Scientist: The target is the ferrous iron transporter FeoA-like domain-containing protein from Methanosarcinaceae.

Target sequence: MIAENSHLSLNPSLKTTTLSSMEPKKAGKISHLETKNTGILQKLIAMGILPGMPVTLLRRSPSYLFEVDQTRYAVDREIANHIYVSY

Starting nanobody, numbered sequentially along the chain: EVQLVESGGGLVQPGGSLTLSCAASGSTSGILLMAWYRQAPGKKRELVAGITSDGRIKYADSVKGRFTISRDNAKNSVYLQMNSLRAEDTAVYYCAVLKLDSPGKLHWGQGTLVTVSS

The two are predicted to dock like this:
């Protein structure tokens, strides 16, 4: 269901998307981190990018600039593709 | 496969304190994160505090300065000291872990109820 300007979703969105596909300047929450690369997973956790933290994508270029818990991060597309968000 | 058992919830007056405990058993290898989440009535589950295997700690802004998370690696246990409790801290508190072999998915305990009421 596509509903413009609706804040009361009649078909509650299960909108989980990657950070790389997130609409800039929208607020969301990190839902999960999806990767079989344990190095990437460990790096994201060490940066404090945890499931349940609020997140806002600020811009996509030249890198993905986003804010988690009042800290700003810049990552490339490969990293951004492993961070799943919901809103 | 991993089992998480919370304890320590209860009824407390505003300004009071509680300590929550969570013990992990079963398949406990590869735990990267032990964390506390909470869910108040009508609200989505939210992160309260997390502690990584290498000791990095994160708190939700609403609990900073009042709550302290700690971890006992030998017992695969995580604790939440809650001080200066407020009515808005009333929720079911869930222990959660993130493991390397479960890519990005949290494993959850059963929850323990904390009620802050005068």

Colleague: Every structure and change in binding described here is predicted by computation, not measured.

Scientist: Is the nanobody's G104Y variant likely to gain or lose affinity?

Colleague: Likely to lose it. G104, in CDR3, makes a backbone-to-backbone hydrogen bond with target L33. With tyrosine there, the complex has no reliable pose. Perhaps this close approach needs glycine's small size or flexibility. The starting design remains the current lead.

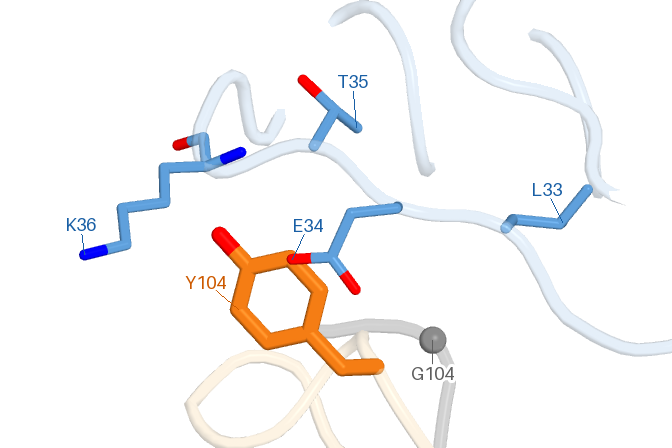
G104Y laid onto the earlier pose near target L33, E34, T35 and K36, with the old residue gray, the new one orange and target residues blue. These views use one predicted model apiece and draw its polar contacts as dashes; the text counts only contacts that most of the models share.

Scientist: Is L33I, in the binder's CDR1, an upgrade?

Colleague: No, a predicted downgrade. Binder L33 rests against target L50, and the isoleucine variant can't be placed with confidence. Both side chains are hydrophobic, but isoleucine branches closer to the backbone, so shape probably matters here.

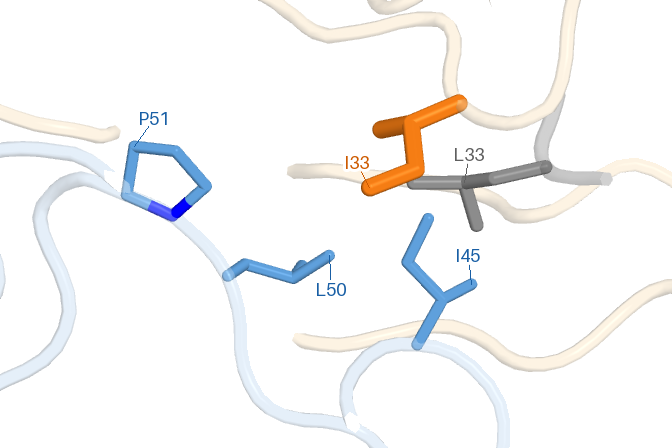
Binder L33I beside target I45, L50 and P51.

Scientist: Do R56L and K58M together, in CDR2, disrupt association with the target?

Colleague: Yes, association is predicted to suffer. Binder R56 hydrogen-bonds to the backbone of target A46, while binder K58 lies against target G48 and L50 and forms a salt bridge with D69. The variant has no dependable pose. Neither new side chain can make those polar links, a plausible cause, though I can't separate the swaps.

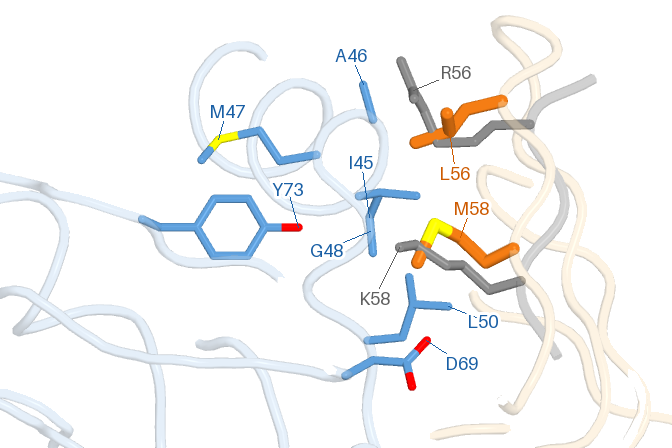
R56L and K58M with target A46, G48, L50 and D69.

Scientist: Evaluate Y59N: better binder, worse binder, or equivalent?

Colleague: About equivalent, as modelled. Neither residue at this CDR2 position keeps a consistent contact with the target. Binder Y37 picks up a contact with target L10, to no evident benefit, and the swap isn't kept.

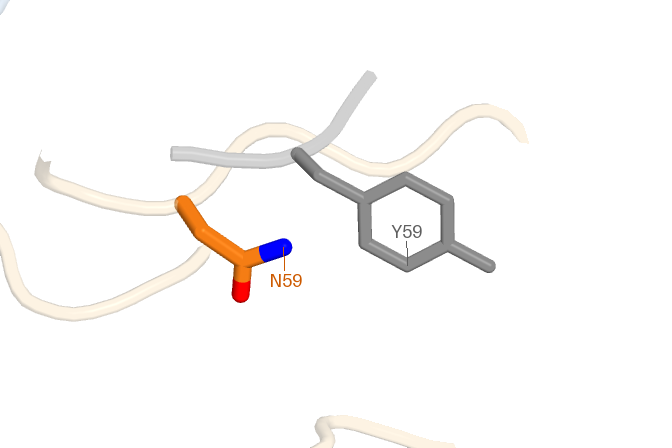
Y59N, with no target residue near enough to draw.

Scientist: Good or bad for binding: D54N with K58H?

Colleague: Good, by a large predicted margin. In CDR2, D54 has no lasting contact, whereas N54 touches the target helix at A46 and hydrogen-bonds to its backbone. Asparagine can donate a hydrogen bond to a carbonyl, which charged aspartate cannot. H58 trades lysine's salt bridge for a hydrogen bond to target D69, and leans on target M53 instead of G48 and L50. Binder R56 also shifts its backbone bond from target A46 to M47. The credit belongs to the pair, and both go into the current lead.

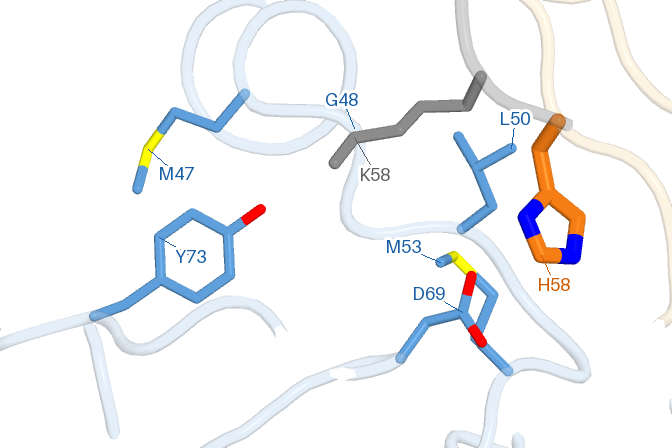
K58H among target G48, L50, M53 and D69.

Scientist: Is the variant with R56L and L106R likely to gain or lose affinity?

Colleague: Likely to lose a great deal. The binder adopts a different pose. L56 touches target Q42, and arginine's bond to target M47 is gone. In CDR3, position 106 leaves target P51, and its new arginine forms a salt bridge with target D69 and hydrogen bonds to V68, T71 and Y73. Those contacts look attractive, but apparently don't make up for leaving the original arrangement.

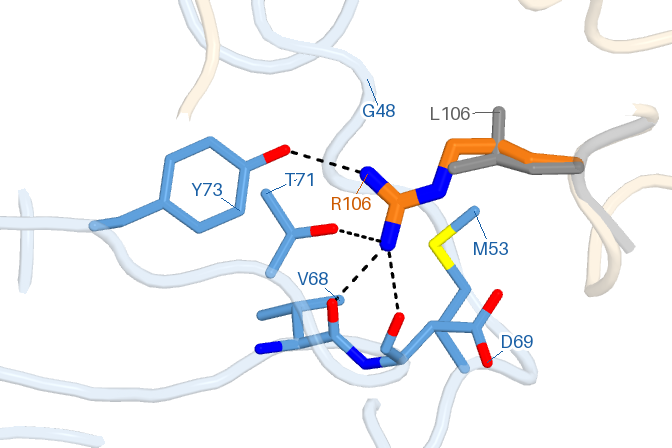
L106R, with the old binder laid onto the new pose, near target M53, V68, D69, T71 and Y73.

Scientist: Is G104W an upgrade?

Colleague: No, it's computed to be a downgrade. In the current lead, G104 only grazes target H32, L33, E34 and L41, and tryptophan gains no firmer hold. Binder P103 now meets target L41, but binder L32 loses target Q42, and binder N54 loses its bond to target A46. Taken with the tyrosine result, this suggests that a big ring at 104 unsettles the fit.

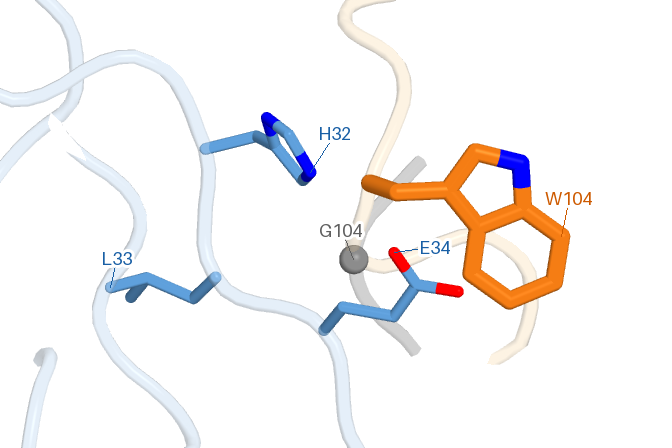
G104W beside target H32, L33 and E34.

Scientist: Does L32W with L106Y disrupt association?

Colleague: Yes, severely, according to the prediction. L32, in CDR1, nestles against L41, Q42 and I45 on the target helix, and binder L106 sits on target P51. With both made aromatic, no trustworthy pose emerges. The rings may be too bulky, but either swap could be responsible.

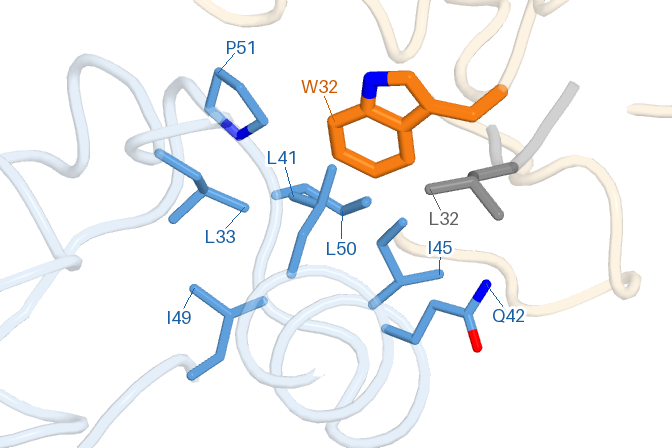
L32W with target L41, Q42, I45 and their neighbours.

Scientist: How does H58R come out: better, worse, or equivalent?

Colleague: A better binder in the model. Arginine keeps histidine's contacts with target M53 and D69, restores the salt bridge to D69, and lies along G48 and L50. It also hydrogen-bonds to target Y73 and the backbone of M47 and G48. Its long, charged side chain can donate in several directions, which probably suits this cluster of acceptors. Nearby, binder K64 regains a salt bridge with target D69, and binder R56 its bond to target A46. R58 joins the current lead.

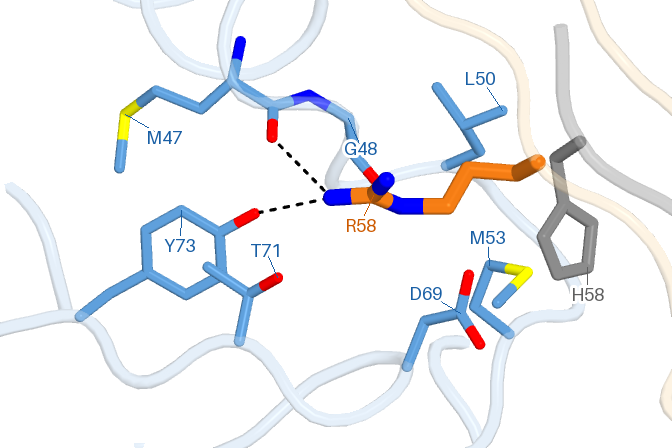
H58R among target M47, G48, L50, M53, D69 and Y73.

Scientist: Good or bad for binding: N54E with R58V?

Colleague: Predicted to be very bad. E54 merely brushes target A46, without the hydrogen bond. V58 still touches target L50 and M53 but makes none of arginine's polar links, and binder L98 loses target L41. Hydrophobic contact alone seems a poor substitute for this CDR2 network.

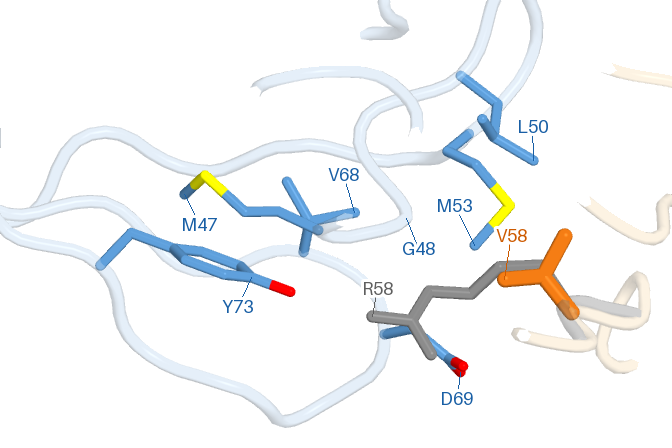
R58V with target G48, L50, M53, D69 and Y73.

Scientist: Would L32N with L33R likely raise or lower the binder's affinity?

Colleague: Likely lower it sharply. These CDR1 leucines cover target L41, Q42, I45 and L50, a mostly hydrophobic surface. The variant's placement is too uncertain to describe new contacts, but an amide and a charge would presumably be costly to bury there.

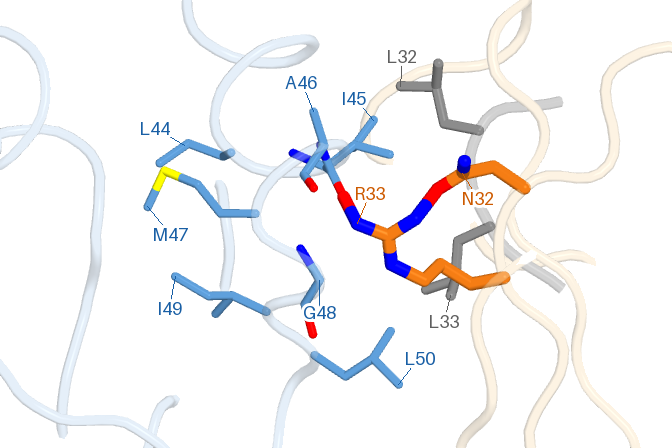
Binder L32N and L33R near the target stretch from L44 to L50.

Scientist: Is R56Y an upgrade?

Colleague: No, a large predicted downgrade. Tyrosine lies against target A46, M47 and G48, but lacks arginine's hydrogen bonds to the A46 and M47 backbone. Binder N54 also loses its bond to target A46, and binder L98 its contact with target L41, although binder G104 bonds to target L33 again. As a single swap, this shows that R56 itself matters, probably as a donor to carbonyls at the helix's end.

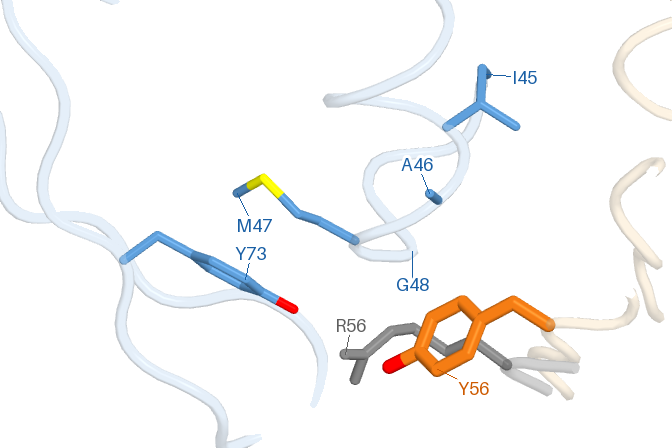
R56Y beside target A46, M47 and G48.

Scientist: Does P103G disrupt association?

Colleague: No, association is predicted to improve. P103, in CDR3, only skims target T35 and K36, while G103 makes a backbone-to-backbone hydrogen bond with T35. Proline restricts the backbone and has no amide hydrogen, so glycine may supply the freedom or the donor needed. G103 is carried into the current lead.

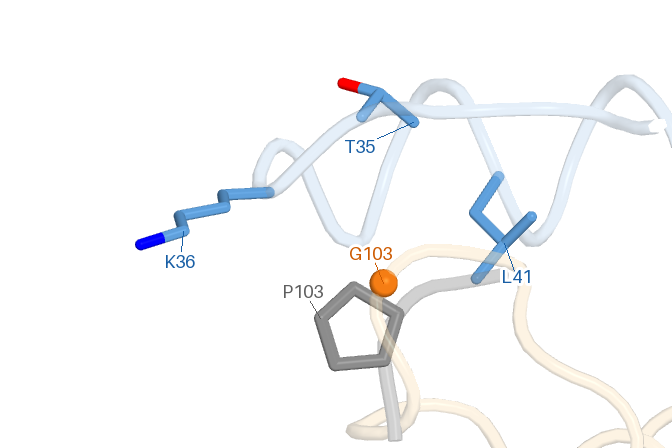
P103G with target T35, K36 and L41.

Scientist: Evaluate R56S with L106H: better, worse, or equivalent?

Colleague: A much worse binder, as computed. S56 keeps a bond to the backbone of target A46, but no longer reaches M47 or G48. H106 still sits on target P51, yet binder Y37 stops pressing against that proline. Binder L100 gains target Q42, evidently without compensating. The damage could come from either site or both.

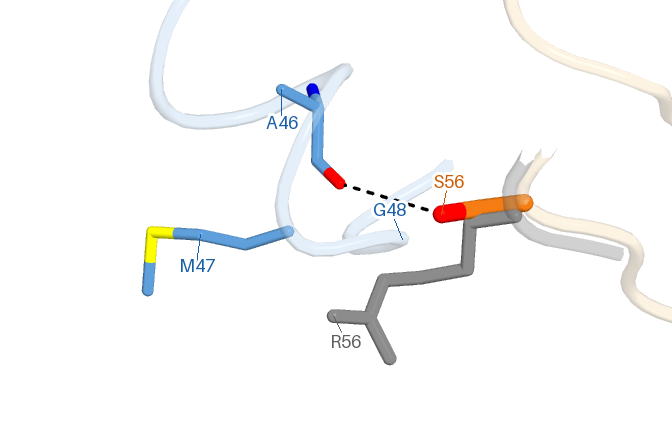
R56S beside target A46, M47 and G48.

Scientist: Good or bad for binding: L100P with L106M?

Colleague: Neither, in the prediction. These CDR3 leucines contact target T38 and P51 respectively. P100 makes only glancing contact with target T38 and L41, and M106 with target S6. Meanwhile binder L33 gains target I45, and binder W108 gains target L8, which may offset the losses. The current lead stays as it is.

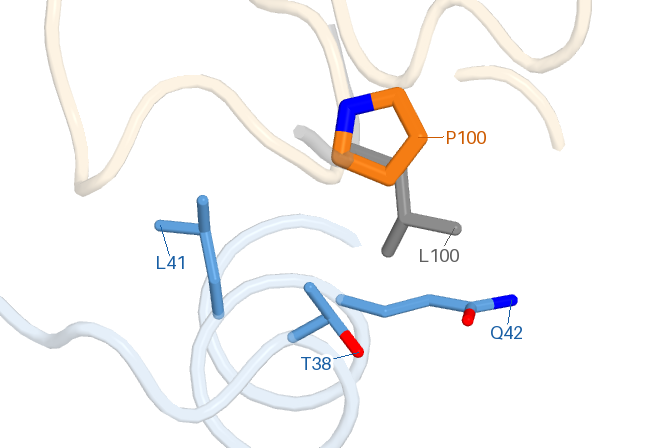
L100P near target T38, L41 and Q42.

Scientist: Is L32K with N54L likely to gain or lose affinity?

Colleague: Likely to lose heavily. K32 hardly reaches target Q42 and I45, where leucine fits snugly, and L54 has no stable contact in place of asparagine's bond to target A46. Binder L100 picks up target L41 and Q42, but that seems little recompense for a charge at a hydrophobic site and a missing hydrogen bond.

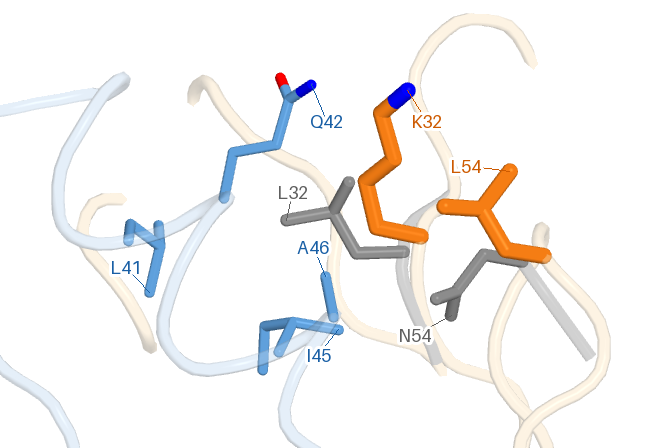
L32K and N54L with target L41, Q42, I45 and A46.

Scientist: Is S53F an upgrade?

Colleague: No, more of a sidegrade as modelled. S53, in CDR2, has no persistent contact, while phenylalanine settles against target Q42, I45 and A46. The contacts don't explain why that brings no gain, and the swap isn't kept.

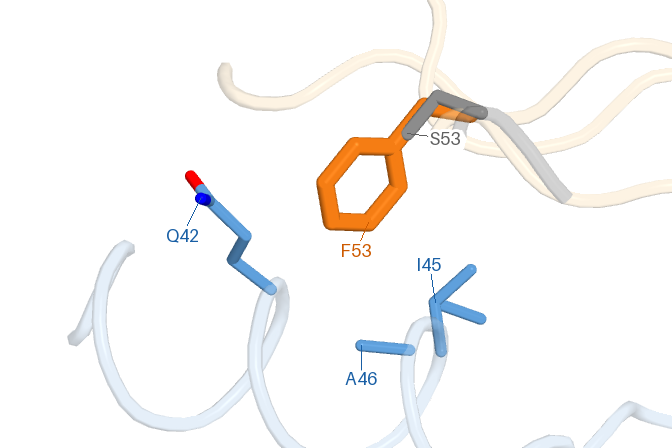
S53F beside target Q42, I45 and A46.

Scientist: Which design ranks highest overall?

Colleague: The one carrying D54N, K58R and P103G relative to the start. It is predicted to bind far better than the starting nanobody, and its interface is modelled with confidence.

Its sequence: EVQLVESGGGLVQPGGSLTLSCAASGSTSGILLMAWYRQAPGKKRELVAGITSNGRIRYADSVKGRFTISRDNAKNSVYLQMNSLRAEDTAVYYCAVLKLDSGGKLHWGQGTLVTVSS

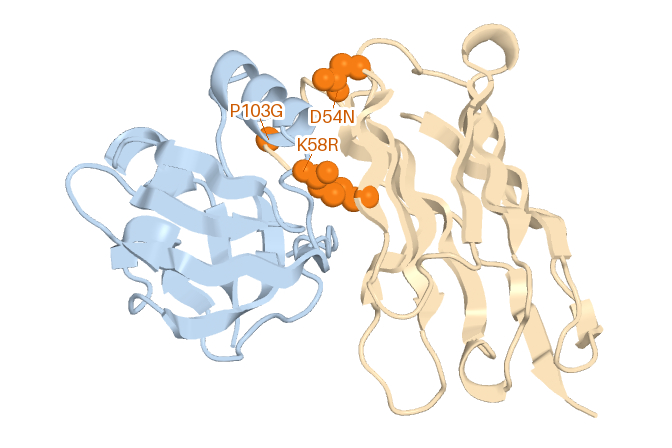
The whole final complex, with the target pale blue, the binder pale orange and the side chains that differ from the start as orange spheres.

Scientist: So what does this target want from a binder?

Colleague: The predictions favor hydrogen-bond donors in CDR2, facing the target backbone from A46 to G48. That means asparagine at binder position 54 and arginines at 56 and 58, with R58 also engaging target D69 and Y73. In CDR1 they favor leucines at 32 and 33, over target L41, I45 and L50. In CDR3 they favor glycine at 103, for a backbone bond to target T35, and glycine over a large ring at 104.

Around that core, binder Y37 and L106 meet target P51, binder L47 covers target G52 and M53, binder T52 and L98 touch target I45, and binder K64 pairs with target D69. Of these, only 106 is varied. Methionine there is tolerated alongside P100, as are S53F and Y59N individually, but none brings a predicted gain.

The predictions disfavor replacing the CDR2 donors with hydrophobic or acidic side chains, putting tyrosine at 56, and making the CDR1 leucines bulkier, polar or differently branched, though much of that evidence comes from paired swaps. Extra contact alone isn't enough: the variants with better predicted binding all add hydrogen bonds to the target's backbone while keeping its hydrophobic patch covered.